Interviewer: The target is a cyclase from Actinomycetes, and the binder is a nanobody, numbered sequentially along its chain.

Target: MPTLYIEHPVTDFATWKTAFDRFAGARADAGVRRHRVRRPVDDPAYVVVDLDFDDVAGAERFLGFLKSTVWGSPENAPALAGAPRTRILETAEDHQGSEPSTST

Starting binder: QVQLQESGGGLVQPGGSLRLSCAASGSTISSLWAGWYRQAPGKQREPVAISFSNGSTMYAEPVKGRFTISRDNAQNKVYLQMNSLKPEDTAVYYCWLYNFARVRQSWGQGTQVTVSS

Structure prediction before any mutation:
């Protein structure tokens, strides 16, 4: 399951999250299966987003929408504070760590 | 080639209403994202309302609760009902279609909306 990876600075998280949530319909219609929103522990004015798709073509199409419609518009991206960095990633390994062991 | 023709703009008093209409030709709109942008003098073009093909919608914060986007897929039309109009809504309003599958957008020529006492 490929992932569209996005990171960029923001003016503030709450404003960014409100704008992000307005596009839930676009993500659903574009085939985003799951998303994660993360923040660097050492930089609260920055976001990292993973969007999972069924295939690379879907990820590429949604990236095209973001570049053309969202990130070029202050109303759609009111908290954007720098150029987004993006990658489309394939999963090479997806390993779940063991539960903490009991010492008995 | 997709062609878009807006209508329904005009001069209206504050608190009034207008309904914009956009007729599409050259493609059906049922699988497209359809919406309205606006551009006030000296400002950048900004999104106002978008209808996604799955039936969900997005509205710009200044118009929430006052504007309603709708579509008629059978007549290949997109509408914007604008209620409780304010002077700050004065702009040229553009119909917009987005073909997500082909990463292509189309624009209408625009219709002027002027809200003035």
């Amino acid at each position: 399951m490929p992932t569209l990876y996005i990171e960029h600075p923001v003016t503030d998280f709450a404003t960014w999250k409100t704008a992000f949530d307005r596009f839930a319909g676009a993500r659903a219609d574009a085939g985003v299966r799951r998303h994660r929103v993360r923040r660097p522990v050492d930089d609260p004015a920055y976001v990292v987003v993973d969007l999972d798709f069924d295939d690379v073509a879907g990820a590429e199409r949604f990236l095209g929408f973001l570049k053309s419609t969202v990130w070029g518009s202050p109303e759609n991206a009111p908290a954007l504070a720098g150029a987004p960095r993006t990658r489309i990633l394939e999963t090479a390994e997806d390993h779940q760590g063991s539960e903490p062991s009991t010492s008995t | 080639q997709v062609q878009l023709q807006e209508s329904g703009g005009g001069l209206v008093q504050p608190g009034g209403s207008l309904r914009l209409s956009c007729a599409a030709s050259g493609s059906t709109i049922s699988s497209l994202w359809a919406g309205w942008y606006r551009q006030a003098p000296g400002k950048q073009r900004e999104p106002v309302a978008i209808s996604f093909s799955n039936g969900s919608t997005m509205y710009a914060e200044p118009v929430k609760g006052r504007f309603t986007i709708s579509r008629d897929n059978a007549q290949n039309k997109v509408y914007l009902q604008m209620n409780s109009l304010k002077p700050e809504d004065t702009a040229v309003y553009y119909c917009w279609l987005y073909n997500f599958a082909r990463v292509r957008q189309s624009w209408g020529q625009g219709t002027q909306v002027t809200v003035s006492s």

Designer: All structures and binding effects here are computed, not measured.

Interviewer: The first mutant carries Y98->F and F100->P, in the binder's CDR3 loop. Y98 rests on the target's F65, and F100 on its A30, R61, F62 and F65. Does it outperform the starting binder?

Designer: No, it is predicted to underperform, with no reliable pose. Proline may bend the loop and covers less surface, though the lost tyrosine hydroxyl could also matter.

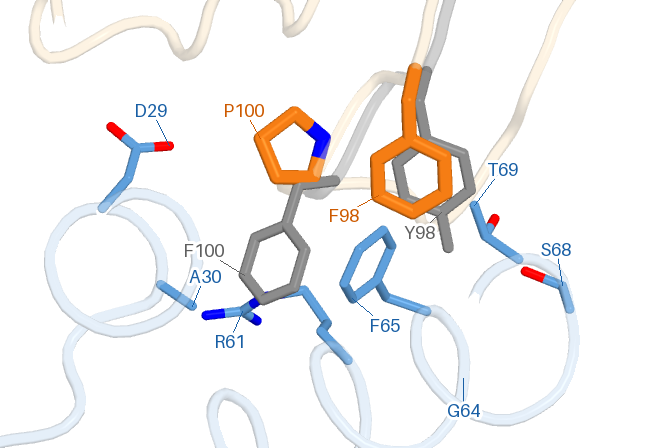
Y98->F and F100->P near the target's A30, R61 and F65, with old side chains gray, new ones orange and target residues blue. In every panel, a dashed line is a polar contact in that particular model; the text follows the consensus of the predictions, so the two can differ.

Interviewer: Do Y98->I and V103->F strengthen the hold? V103, also in CDR3, lies against the target's R61 and G64.

Designer: No, predicted binding gets much weaker, and the placement is uncertain. Isoleucine may fit F65 poorly, or phenylalanine may crowd the helix.

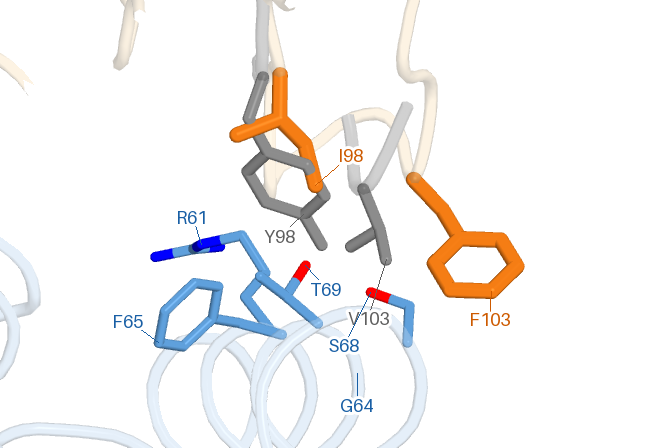
Y98->I and V103->F, laid onto the earlier pose, near the target's R61, G64 and F65.

Interviewer: In CDR2, S53 hydrogen-bonds to the target's D29, while Y59 has no steady contact. Would S53->D with Y59->D tighten or loosen the grip?

Designer: Loosen it greatly, the predictions say, leaving no dependable pose. An aspartate facing D29 plausibly repels it.

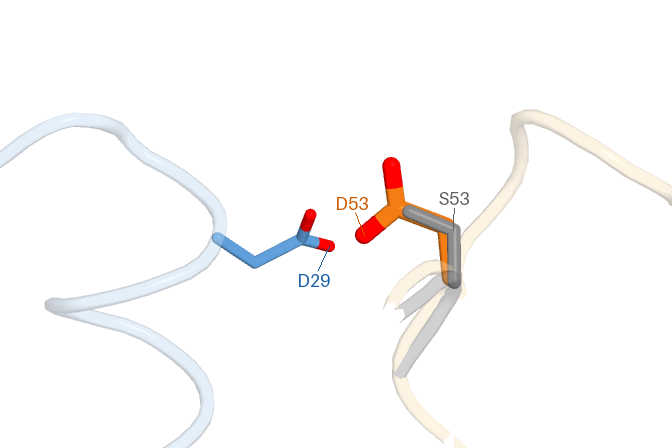
S53->D, laid onto the earlier pose, beside the target's D29.

Interviewer: Would W33->L and A101->T make the binder better? W33, in CDR1, contacts the target's A26 and F65 and hydrogen-bonds to D29. A101 grazes its R61.

Designer: Probably not; predicted binding looks unchanged. L33 sits against D29 and F65 without the hydrogen bond, and T101 still only grazes R61. Tryptophan seems dispensable.

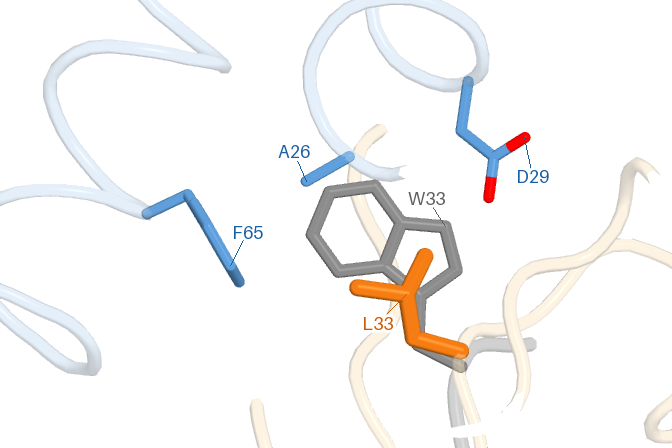
W33->L near the target's A26, D29 and F65.

Interviewer: In CDR2, F52 covers the target's G25 and A26, and N54 touches its D29. Does F52->V with N54->Y outperform the template, still our starting design?

Designer: No, it underperforms badly in the prediction and has no convincing pose. Glycine and alanine leave a flat helix face that a ring may cover better than valine, but the bulky Y54 could also be responsible.

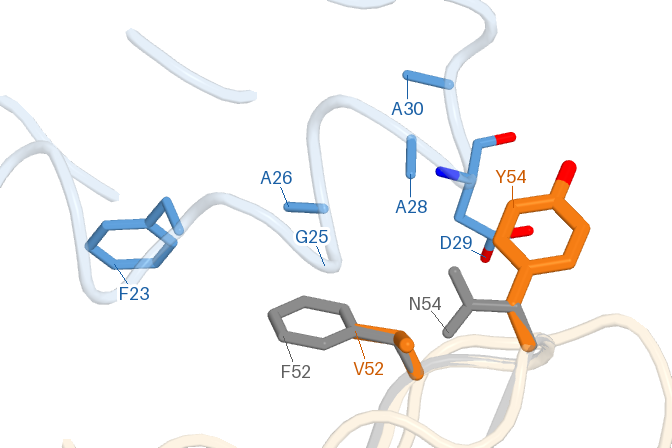
F52->V and N54->Y, laid onto the earlier pose, near the target's G25, A26 and D29.

Interviewer: Do W33->M and M58->N strengthen the hold? W33 meets the target's A26, D29 and F65, and M58, in CDR2, leans on its R22.

Designer: Yes, predicted binding strengthens, and this becomes the template. M33 keeps A26 and F65, N58 keeps R22, and the binder's F100 trades R61 for D29. Flexible methionine may fit more easily, but the contacts don't reveal which mutation helps.

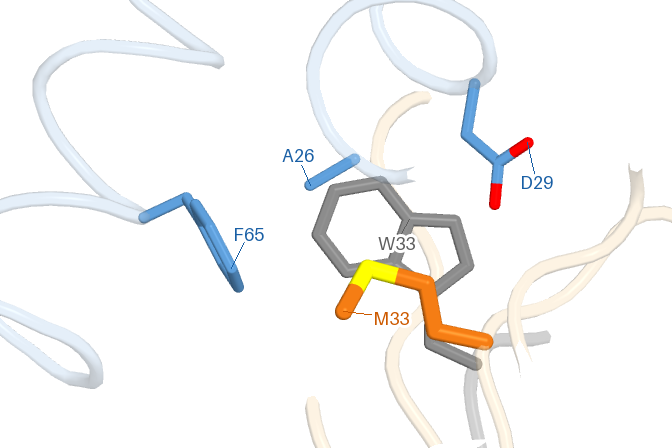
W33->M near the target's A26, D29 and F65.

Interviewer: N58 now touches the target's R22, and F100 nestles among its A26, D29, A30, F62 and F65. Would N58->R with F100->Y tighten or loosen the grip?

Designer: The expected grip is far looser, with no trustworthy pose. Arginine could repel R22, and a hydroxyl may be costly to bury in that largely nonpolar site.

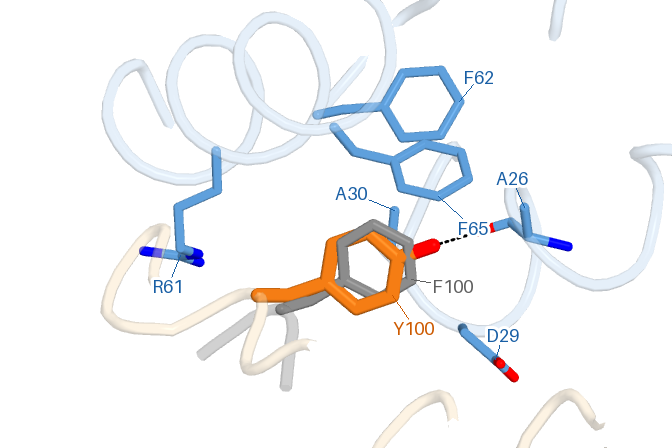
F100->Y near the target's A30, F62 and F65.

Interviewer: Would M33->W and N54->T make the binder better? M33 contacts the target's A26 and F65, while N54 just brushes its G25, A28 and D29.

Designer: Probably not; it looks far worse, and the model cannot place it firmly. The starting design accommodates tryptophan, so I suspect branched threonine disturbs CDR2, or W33 pairs poorly with N58.

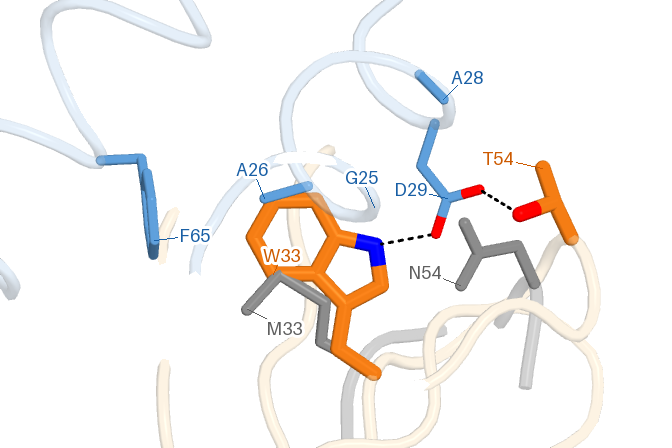
M33->W and N54->T near the target's A26, D29 and F65.

Interviewer: F52 lies over the target's G25 and A26, and Y98 over its F65. Does F52->S with Y98->H outperform the template?

Designer: No, it is predicted to fall far short, without a clear pose. Both replacements are smaller and more polar, which probably sacrifices hydrophobic packing.

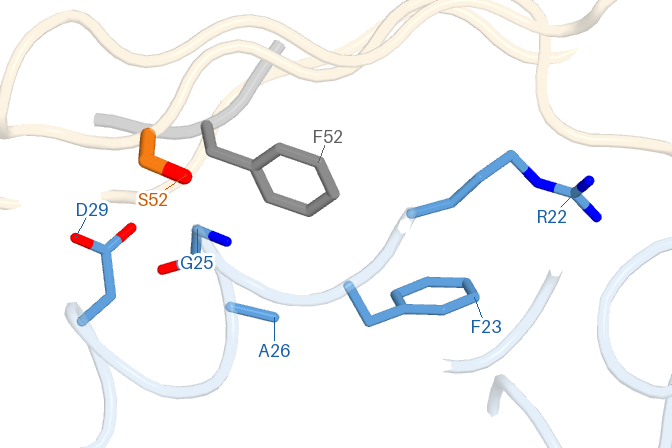
F52->S near the target's G25 and A26.

Interviewer: Do Y98->L and Q105->M strengthen the hold? Y98 contacts the target's F65, and Q105, in CDR3, skims its T69.

Designer: No, computed binding gets much weaker and the pose is unreliable. Leucine is hydrophobic but may not substitute for a flat ring against F65. I can't separate that from Q105->M.

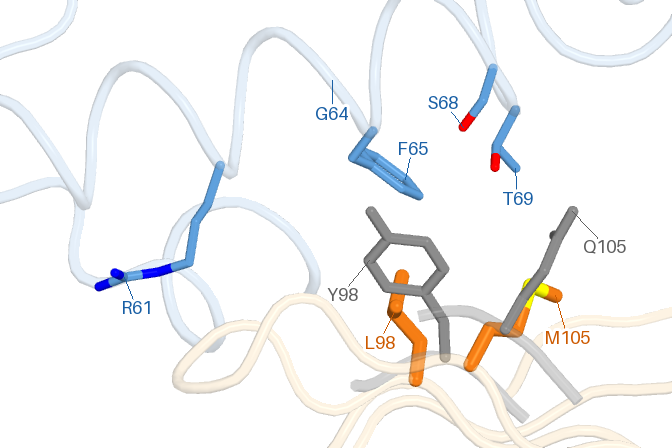
Y98->L and Q105->M near the target's F65 and T69.

Interviewer: Would F52->H with Y98->H tighten or loosen the grip? The old rings face the target's G25 and A26, and its F65, respectively.

Designer: Loosen it sharply, as modelled, with no settled pose. Histidine keeps a ring, but perhaps one too small and polar for at least one site.

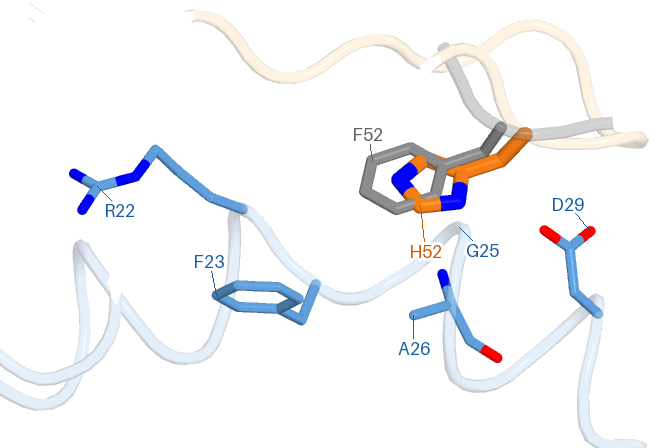
F52->H near the target's G25 and A26.

Interviewer: Would M33->L and F100->K make the binder better? Both old residues touch the target's A26 and F65, with F100 also reaching D29, A30 and F62.

Designer: Probably not; the prediction is far worse and the placement doubtful. Leucine at 33 is tolerated in an earlier mutant, so the likelier problem is lysine's charge among nonpolar groups, even with D29 nearby.

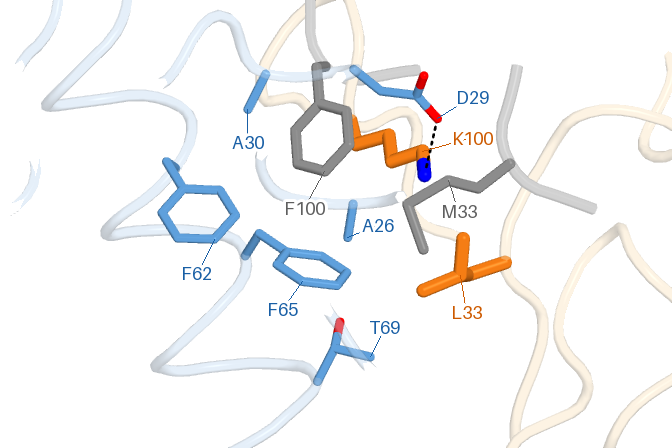
M33->L and F100->K near the target's D29, F62 and F65.

Interviewer: Does Y98->G with F100->L outperform the template? These are the binder's rings around the target's F65.

Designer: No, it is expected to underperform severely, and no firm pose emerges. Glycine removes a side chain and makes the loop more flexible, while leucine may fill less space.

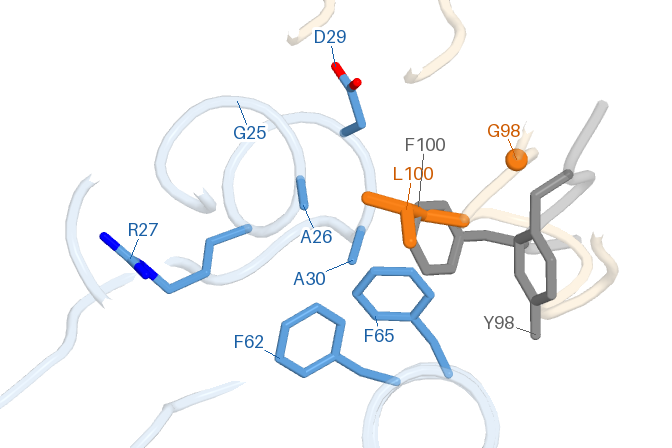
Y98->G and F100->L near the target's A30, F62 and F65.

Interviewer: Does F100->L strengthen the hold when paired with N58->D? N58 touches the target's R22, and F100 spans its A26, D29, A30, F62 and F65.

Designer: No, predicted binding stays roughly where it was. D58 forms a salt bridge with R22, while L100 keeps D29, A30 and F65 but loses A26 and F62. Gain and loss may cancel. Leucine's tolerance here points to Y98->G as the previous mutant's main problem.

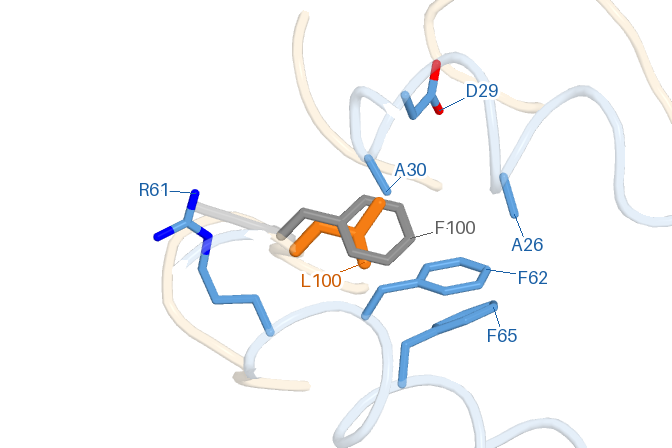
F100->L near the target's D29, A30 and F65.

Interviewer: Would F52->Y with F100->Y tighten or loosen the grip? F52 covers the target's G25 and A26, and F100 sits by its F62 and F65.

Designer: The prediction is a much looser grip, with no credible pose. Only hydroxyls are added, so at least one site seems to lack room or a polar partner for them.

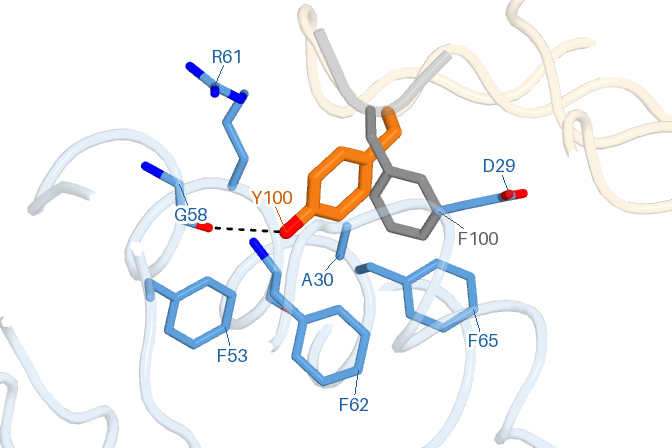
F100->Y near the target's A30, F62 and F65.

Interviewer: Would I50->Y and N58->I, both in CDR2, make the binder better? I50 hardly reaches the target's F23, and N58 rests on its R22.

Designer: Probably, yes, by a large margin, and this becomes the template. Y50 packs against F23 and N76 and hydrogen-bonds to N76. I58 contacts both R22 and F23. In the binder's framework, A60 now touches the target's E75 and E61 makes a backbone hydrogen bond to it, though M33 loses A26. The pair seems to cover an underused hydrophobic patch while anchoring the neighboring target loop.

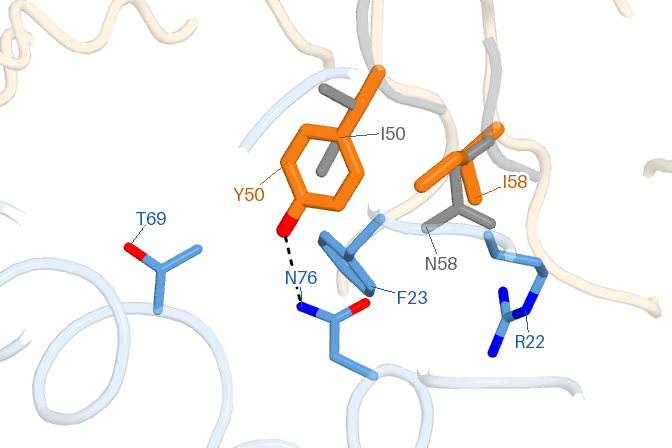
I50->Y and N58->I near the target's R22, F23 and N76.

Interviewer: I58 lies on the target's R22 and F23, and F100 still reaches from its A26 to F62 and F65. Does I58->Q with F100->L outperform the template?

Designer: No, it is predicted to underperform. Q58 keeps both partners and the binder's N54 gains a backbone hydrogen bond to D29, but L100 again misses A26 and F62. Thinner packing there, or a polar group beside F23, could explain the drop.

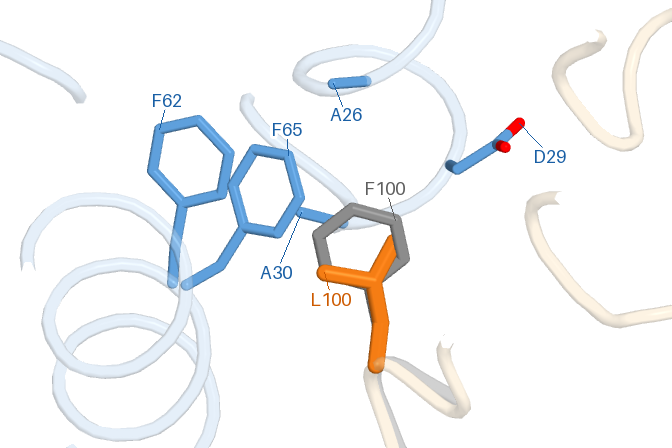
F100->L near the target's A26, F62 and F65.

Interviewer: Do Y50->D and S53->K strengthen the hold? Y50 engages the target's F23 and N76, and S53 hydrogen-bonds to its D29.

Designer: No, modelled binding gets far weaker. D50 forms a salt bridge with R22 but abandons F23 and N76. K53 touches D29, keeping only the backbone hydrogen bond. The binder's I58 loses F23, and A60 and E61 lose E75. Charge pairing apparently cannot replace that network.

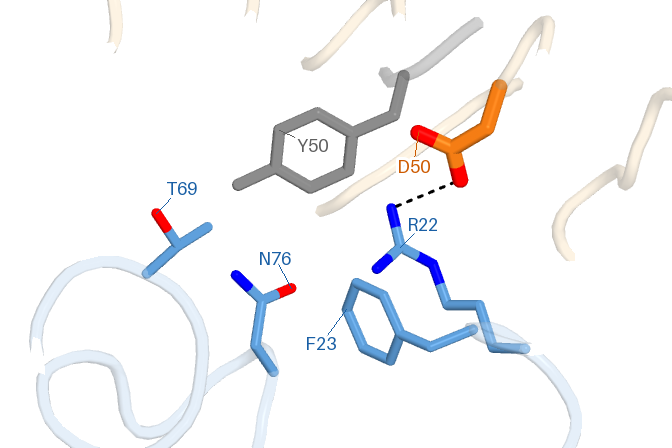
Y50->D near the target's R22, F23 and N76.

Interviewer: Would Y50->I with N54->T tighten or loosen the grip? Y50 holds the target's F23 and N76, while N54 grazes its G25, A28 and D29.

Designer: Loosen it considerably, by prediction. I50 scarcely meets F23 and misses N76, while T54 grazes the same residues as before. New hydrogen bonds from the binder's Y59 and Y98 don't compensate. This suggests Y50 matters, although both mutants carrying N54->T fare poorly.

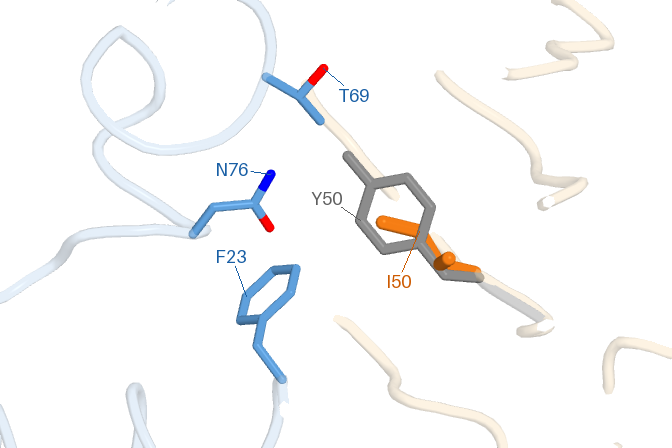
Y50->I near the target's F23 and N76.

Interviewer: Which design comes out best overall?

Designer: The one with W33->M, I50->Y and M58->I, the last by way of asparagine. It has a confident modelled interface and far better predicted binding than the start.

Final binder: QVQLQESGGGLVQPGGSLRLSCAASGSTISSLMAGWYRQAPGKQREPVAYSFSNGSTIYAEPVKGRFTISRDNAQNKVYLQMNSLKPEDTAVYYCWLYNFARVRQSWGQGTQVTVSS

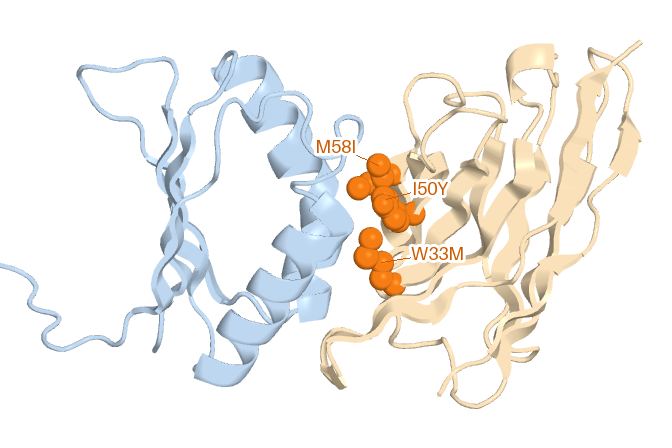
The final complex, target pale blue and binder pale orange, with side chains that differ from the start as orange spheres.

Interviewer: What does this target want from a binder?

Designer: The predictions favor hydrophobic cover on its helices, with a few well-placed hydrogen bonds. On the binder, that means Y50 reaching the target's F23 and N76, nonpolar I58 against R22 and F23, F52 over G25 and A26, and small, neutral S53 bonding to D29. The target's F65 is best surrounded by M33, Y98 and F100, with leucine tolerable at 33 or 100 in some combinations. The binder's W96 and V103 add packing on T69 and R61, and its framework supports E75.

The predictions disfavor replacing F52 or Y98, putting tyrosine, lysine or proline at 100, charging 50 or 53, placing arginine opposite the target's R22, and putting threonine or tyrosine at 54. Since the mutations all come in pairs, each single-position preference remains an inference.